# Designing a minibinder against the ribonuclease P protein component

Target, the ribonuclease P protein component: MGCGEETPPCPMTPNTHRGDGIFLRSSRDIQIVKQHGRRMSTGLFNLLAYKMDDAPSRVGIIVGKRFGNAVRRNRAKRVFRELVRQLYPDLVAGRGLLVFPKRDALLQSREGLVQAWRTSLERLHLLRSRAC

Starting binder: QFPFPFDVEELDERRFELLMKEAERFFDRNGLSFDKFMRKVERKARGADARSYFKIFGMMLFDFLMSFEQGNYEVDQQ

This is the structural model for those sequences.
């Protein structure tokens, strides 16, 4: 066995967290990220990312009324919670993120949506590097 | 929905010109005044160099599109 197994992120900047603590729900923090965050629009979601304090990173999921009816909005929230959880171990610490799903996100395969999320995080330099 | 991807921090002159063209089309398609929007951009960007101008345009467009596409919204409370 060697390098390349599922190793944890680089020990210098671990972003360890569990449960509901990975989600950003504070109105104050949401406003800070909305005001100051780096803005990136994709075909599947809009994303803001802002460097906060030394706290673990947190991700807020914002679904607009124009997204669709309550059933569709709740599905978007569930899909994006799963998406966020999947890549959270690789996310750098100290960030506040806001993601705004678009309708087309629900038409994607899970793999396609994960890849779009990963690509966005990579472009924003939000994924931890591995030293192996 | 606005279909053209963009990263505000990566706007250069070429990307800005493409984004502006797509934004104008979007505004026209939705019965919105691109001229009014651009007047707000020009006021905010008074005295800015070109790079700052691109960022101000990109930030204001992003925020407008989010508000327009969202309408009212919900923060995920669970």
């Amino acid at each position: 066995m060697g390098c390349g197994e599922e190793t944890p992120p680089c020990p210098m900047t671990p972003n360890t967290h569990r449960g509901d603590g990975i989600f950003l729900r504070s109105s104050r923090d949401i406003q800070i990220v909305k005001q100051h965050g780096r803005r990136m629009s994709t075909g599947l979601f809009n994303l803001l990312a802002y460097k906060m304090d030394d706290a673990p990173s947190r991700v807020g999921i914002i679904v607009g009324k124009r997204f669709g009816n309550a059933v569709r909005r709740n599905r978007a929230k569930r899909v994006f919670r799963e998406l966020v959880r999947q890549l959270y171990p690789d996310l750098v610490a100290g960030r506040g993120l806001l993601v705004f799903p678009k309708r087309d996100a629900l038409l994607q395969s899970r793999e396609g949506l994960v890849q779009a999320w990963r690509t966005s995080l990579e472009r924003l330099h939000l994924l931890r590097s591995r030293a192996c | 929905q606005f279909p053209f991807p963009f990263d505000v921090e990566e706007l250069d002159e070429r990307r800005f010109e493409l984004l502006m063209k797509e934004a104008e089309r979007f505004f026209d398609r939705n019965g919105l005044s691109f001229d009014k929007f651009m007047r707000k951009v020009e006021r905010k960007a008074r005295g800015a160099d070109a790079r700052s101008y691109f960022k101000i345009f990109g930030m204001m467009l992003f925020d407008f599109l989010m508000s327009f596409e969202q309408g009212n919204y919900e923060v995920d409370q669970q």

All structures and outcomes here are computed predictions, with no experimental confirmation.

## F62L

Does F62L strengthen the binder's hold on the target?

No, predicted binding gets weaker. F62, in the binder's third helix, rests against target strand residues R39, M40, S41, N46 and L48. With leucine, the binder cannot be placed reliably, perhaps because the smaller side chain covers too little of this patch. F62 stays.

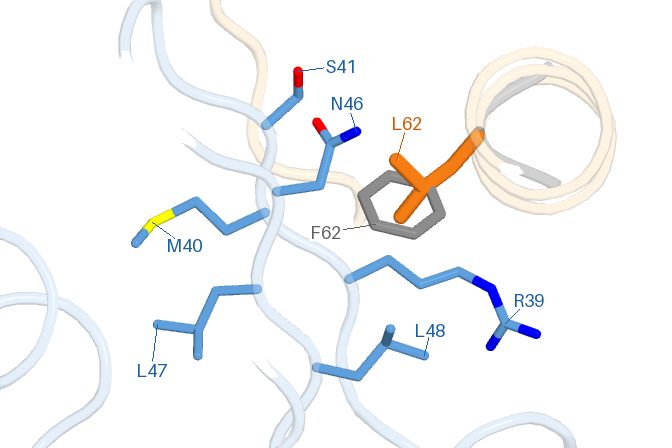
F62L overlaid on the earlier pose, with the old side chain gray, the new one orange and target residues, including R39, N46 and L48, blue. Here and below, any dashes link polar atoms that lie close in one sampled model; the text goes by what most predictions agree on, which may be fewer bonds.

## F62M/Q70V

Where does F62M/Q70V belong: stronger binder, weaker binder or no change?

Weaker binder, as modelled. Besides losing the ring at 62, the binder gives up a glutamine that touches target G64 and F100 and hydrogen-bonds to the G64 backbone. No dependable pose emerges, and the two effects cannot be separated. Neither substitution is kept.

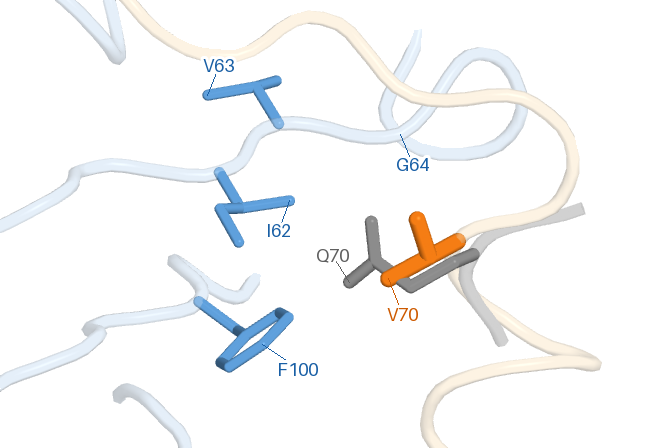
Q70V beside target I62, V63, G64 and F100.

## F62N/Y73Q

Does the F62N/Y73Q variant enhance binding?

No, it reduces predicted binding. Polar amides replace two binder rings, one on the target's strands and one, in a loop, against target I62. The binder's placement becomes uncertain, plausibly from lost hydrophobic contact. The starting sequence remains the working design.

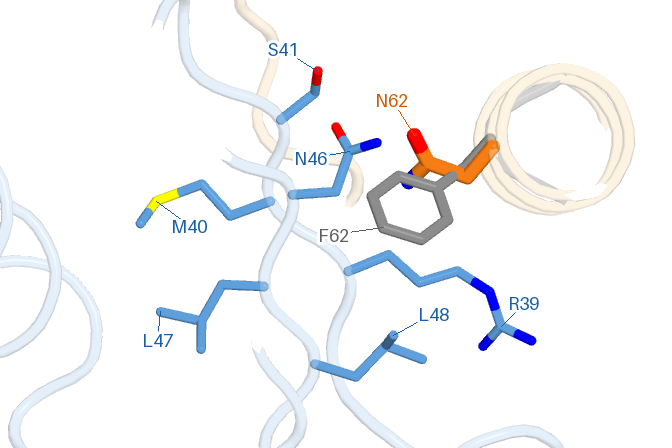
F62N overlaid on the earlier pose, near target R39, S41, N46 and L48.

## Q70M

I'm deciding whether to order Q70M. Does it bind better or worse than the working design?

Better; predicted binding improves. Methionine gives up glutamine's hydrogen bond to target G64 but still touches G64 and F100 and keeps the backbone bonds to target K65 and R66. A flexible nonpolar chain may suit this surface better than an amide. In the binder's tail, E74 also gains contact with target R73 and K77, and Q77 with target R25. Q70M is carried forward.

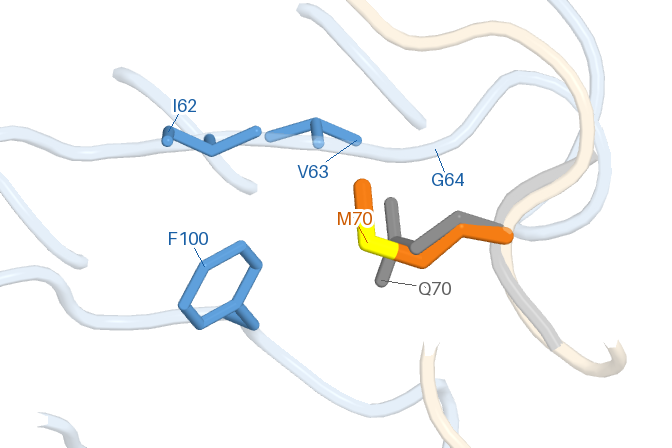
Q70M beside target I62, V63, G64 and F100.

## M66I

Suppose M66I is introduced into the binder. What happens to binding?

It is predicted to improve. Methionine at this third-helix position touches target F100, while isoleucine reaches target N46 too. The pose shifts: binder F68 settles against target R66 and binder E69 bonds to its backbone, while binder M70 and N72 lose backbone bonds in the target's K65–R66 stretch. The stiffer, branched side chain may seat the helix more snugly. M66I is kept.

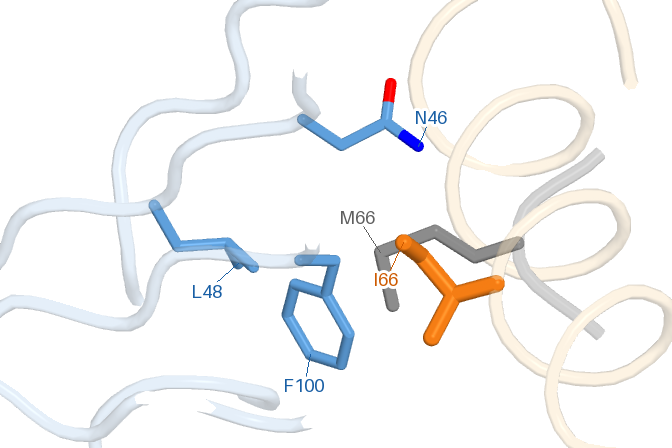
M66I with target N46, L48 and F100.

## K55R/F68Y

I'm worried K55R/F68Y might wreck binding. Should I be?

No, the pair is expected to enhance it. Binder position 55 has no stable target contact before or after. Tyrosine at 68 lies against target R66 and makes a backbone hydrogen bond to it, just as phenylalanine does. The contacts leave the gain unexplained. Both substitutions join the working design.

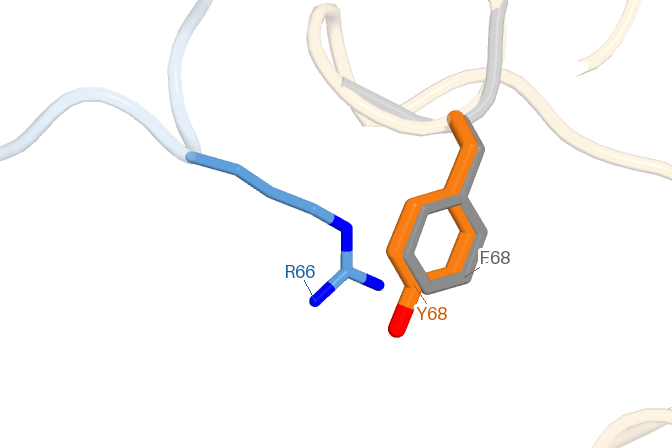
F68Y next to target R66.

## D35E/M59L

Does D35E/M59L tighten the binder's grip?

Yes, it strengthens modelled binding. Position 35, in the binder's second helix, makes no lasting target contact with either acid, and leucine at 59 leans on target R39 as methionine does. Nothing in the contacts shows which substitution helps. Both are carried forward.

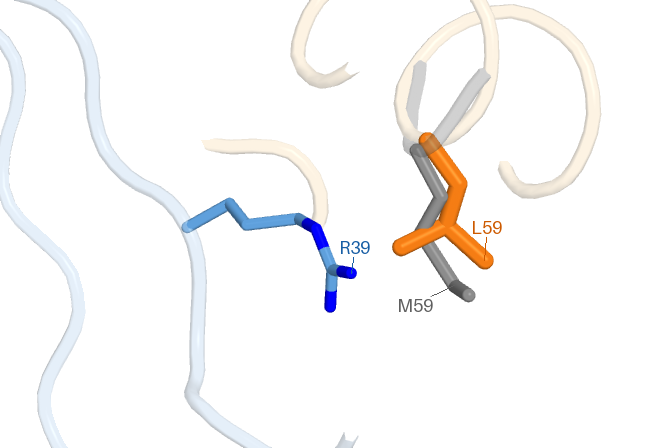
M59L next to target R39.

## F62Q/G71Y

Is F62Q/G71Y a stronger binder, a weaker binder or no different?

A much weaker binder, by prediction. Glutamine replaces the binder's ring on the target's strands, and a bulky tyrosine replaces a loop glycine that only grazes target R66. No reliable pose results. This fits the earlier replacements of F62, though the lost glycine flexibility could also matter. The variant is dropped.

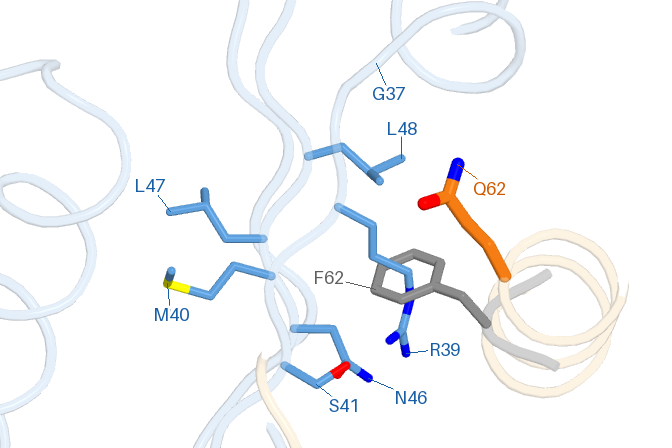
F62Q among target residues including R39, M40, S41, N46 and L48.

## E9K/Y68F

Does E9K/Y68F enhance binding to the target?

No, it sharply reduces predicted binding. Binder E9 lies against target R38, and lysine there brings two positive charges together. Phenylalanine at 68 still touches target R66, but the backbone hydrogen bond is lost. Charge repulsion is a plausible cause, although this pair does not isolate it. Neither substitution is kept.

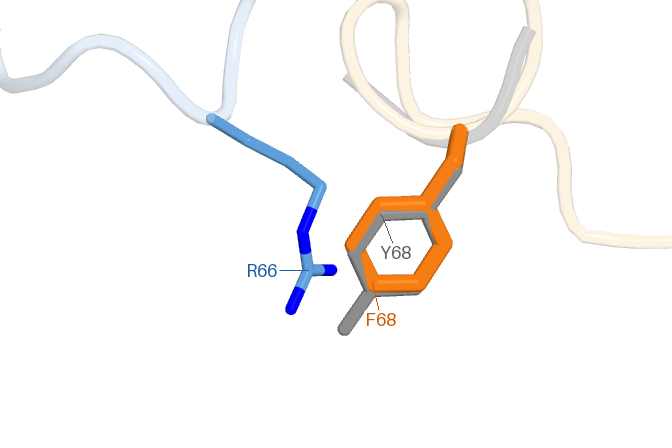
Y68F beside target R66.

## L32F/L59E

If I order L32F/L59E, do I get better or worse binding than with the working design?

Neither; the prediction is about the same. Binder position 32 has no consistent target contact either way. Glutamate at 59 rests on target R39 as leucine does, without forming a salt bridge, so an opposite charge nearby brings no evident gain. The working design is unchanged.

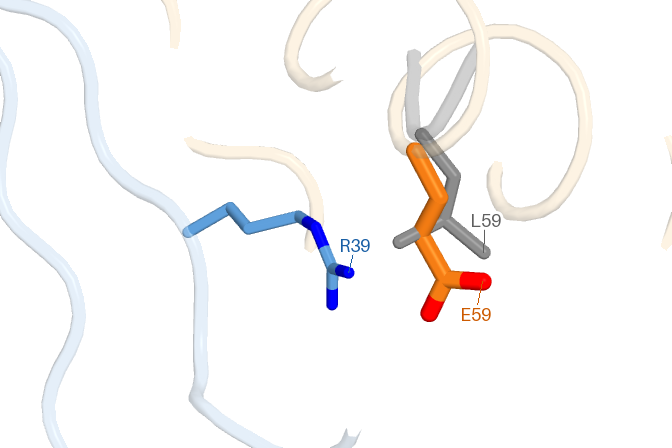
L59E beside target R39.

## I66A/M70D

Suppose the binder carries I66A/M70D. What becomes of its binding?

It is predicted to weaken greatly. Binder I66 covers target N46 and F100, while binder M70 covers target I62, G64 and F100. Alanine removes bulk, and aspartate brings a charge that is costly to bury on a largely nonpolar surface. Either could explain why no convincing pose remains. I66 and M70 stay.

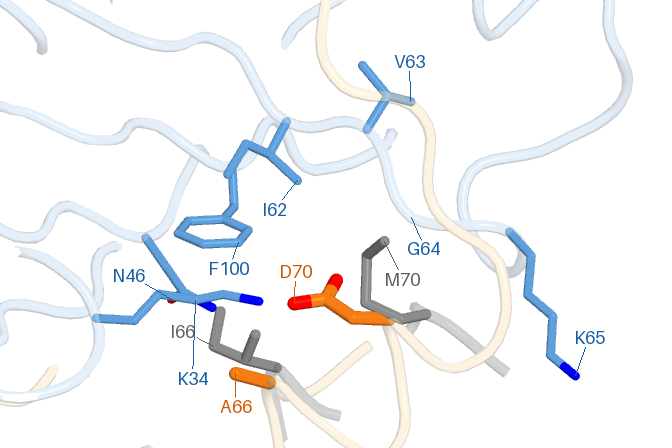
I66A/M70D with target residues including N46, I62, G64 and F100.

## E13A/Y73D

Should I worry that E13A/Y73D might ruin binding?

No, it enhances computed binding. Position 13, in the binder's first helix, has no stable target contact in either form, and aspartate at 73 loses tyrosine's faint touch on target R66. Elsewhere, binder M70 gains contact with target V63 and a backbone bond to target K65, so the benefit may be indirect. Both substitutions are carried forward.

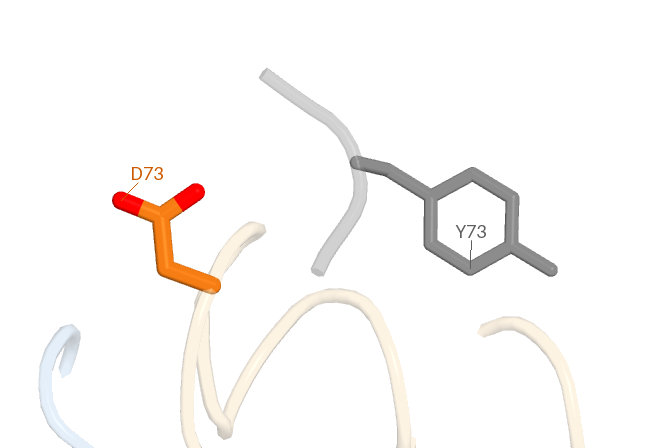
Y73D, with the old binder overlaid on the new pose and no target residue near enough to draw.

## D76L

Does D76L strengthen the hold on the target?

No, predicted binding stays roughly where it is. D76, in the binder's tail, forms salt bridges with target R73 and K77, whereas leucine finds no lasting partner. Binder M70 also loses its contacts with target V63 and K65. The bridges may be worth little, as is common for flexible charges exposed to water. D76 stays.

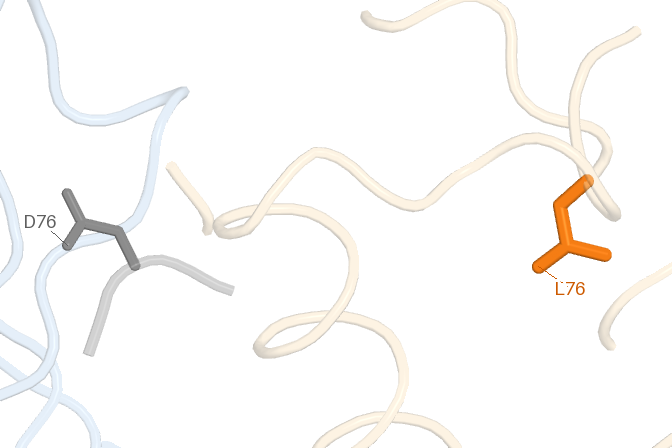
D76L, with the old binder overlaid on the new pose and no target residue in drawing range.

## D76E

Which bin fits D76E: stronger, weaker or no change?

No change, as modelled. The longer acid pairs with target R66 in place of R73 and K77, and binder M70 again loses its contacts with target V63 and K65. The tail seems able to trade basic partners at little cost. The substitution is not adopted.

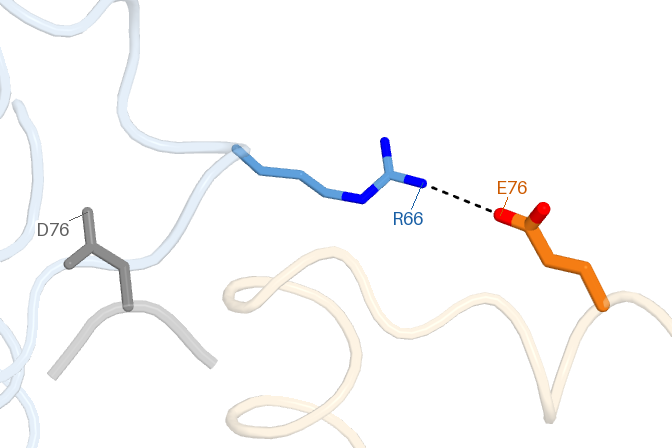
D76E near target R66, with the old binder overlaid on the new pose.

## L59Q/Y68F

Does the L59Q/Y68F variant enhance binding?

No, predicted binding is essentially unaltered. Binder Q59 still touches target R39, and binder F68 keeps both its packing and its backbone bond with target R66, though binder M70 loses its bond to target K65. Since Y68F is tolerated here, E9K looks the likelier cause of the drop with E9K/Y68F. The working design keeps L59 and Y68.

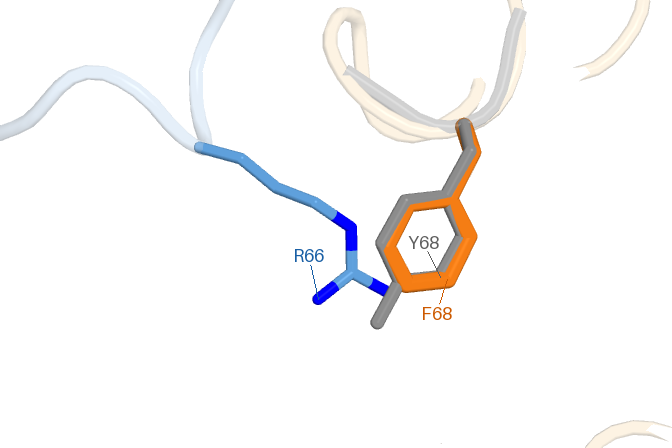
Y68F alongside target R66.

## D76V

I'm considering ordering D76V. Is it better or worse than the working design?

Neither; computed binding is about the same. Valine gives up the salt bridges to target R73 and K77 and makes no regular contact of its own, which again suggests that those bridges are dispensable. D76V is not carried forward.

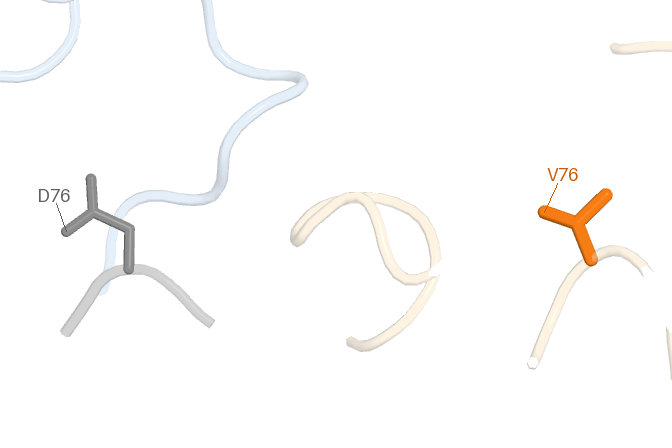
D76V, with the old binder superimposed on the new pose and no target residue close enough to show.

## E69K/N72M

What happens to binding if E69K/N72M is introduced?

It is expected to weaken severely. Lysine at binder position 69 keeps the backbone bonds to target K65 and R66, and position 72 has no stable contact either way. Binder Q1 loses a hydrogen bond to the target R103 backbone, which hardly explains so large a drop. Turning an acid into a base beside two positive target residues may be responsible, though N72M cannot be excluded. The variant is dropped.

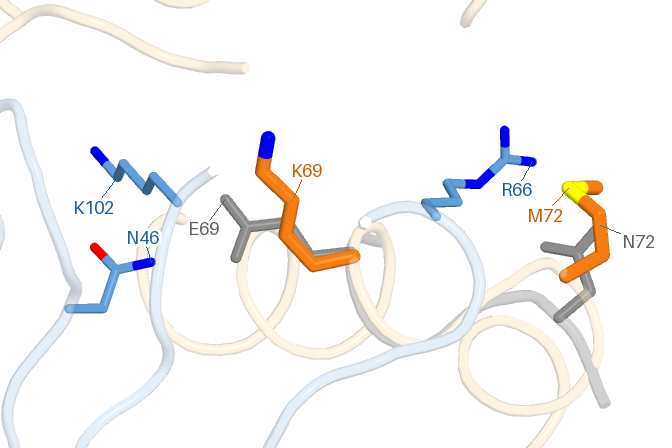
E69K/N72M with target N46, R66 and K102.

## Q78E

I'm worried Q78E might spoil binding. Should I be?

No, it seems to leave predicted binding alone. The binder's terminal glutamine only brushes target R25, K77 and R81, and glutamate holds on to none of them. Binder D73 gains a salt bridge to target R66, while binder M70 loses contacts with target V63, K65 and F100, changes that may offset each other. Q78 stays.

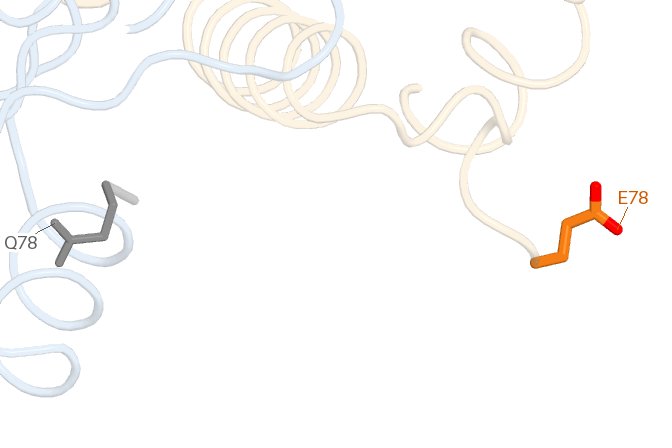
Q78E, with the old binder overlaid on the new pose and no target residue near enough to show.

## E10D/D76I

Does E10D/D76I strengthen the binder's hold?

No, modelled binding stays about level. The shorter acid at binder position 10 bridges to target R123 in place of R38. Isoleucine at 76 drops the bridges to target R73 and K77, and binder M70 loses its backbone bond to target K65. The exact pairing of these loop charges seems to matter little. Neither substitution is kept.

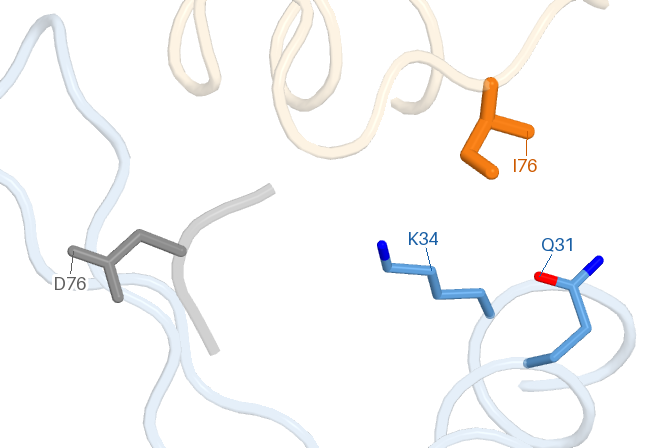
D76I near target Q31 and K34, with the old binder overlaid on the new pose.

## What does this target want from a binder?

The best design carries E13A/D35E/K55R/M59L/M66I/F68Y/Q70M/Y73D. It is predicted to bind far better than the start, and its interface is modelled with confidence.

Final binder: QFPFPFDVEELDARRFELLMKEAERFFDRNGLSFEKFMRKVERKARGADARSYFRIFGLMLFDFLISYEMGNDEVDQQ

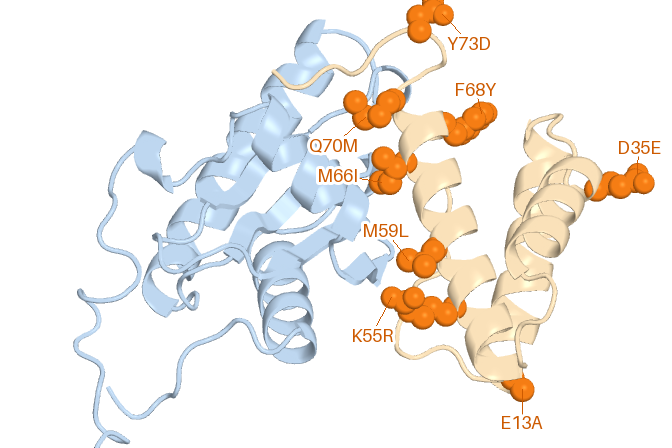
The final complex, with the target pale blue, the binder pale orange and side chains that differ from the start as orange spheres.

The predictions favor hydrophobic anchors on the binder's third helix: an aromatic F62 on target R39, M40, S41, N46 and L48, a branched I66 on target N46 and F100, and a long, nonpolar M70 on target I62, V63, G64 and F100. Backbone hydrogen bonds flank these anchors, joining binder F6 and V8 to target S41 and R39, and binder residues 68–70 to the target's K65–R66 stretch. Acids meet the basic surroundings, with binder D7 and E10 pairing with target R38, and binder D63 with target R39.

Binder positions 59, 76 and 78 appear tolerant, and 68 accepts either tyrosine or phenylalanine. The predictions disfavor replacing F62. On the evidence of paired substitutions, they also disfavor shrinking 66 while charging 70, and putting positive charge at 9 or 69, next to the target's own basic residues.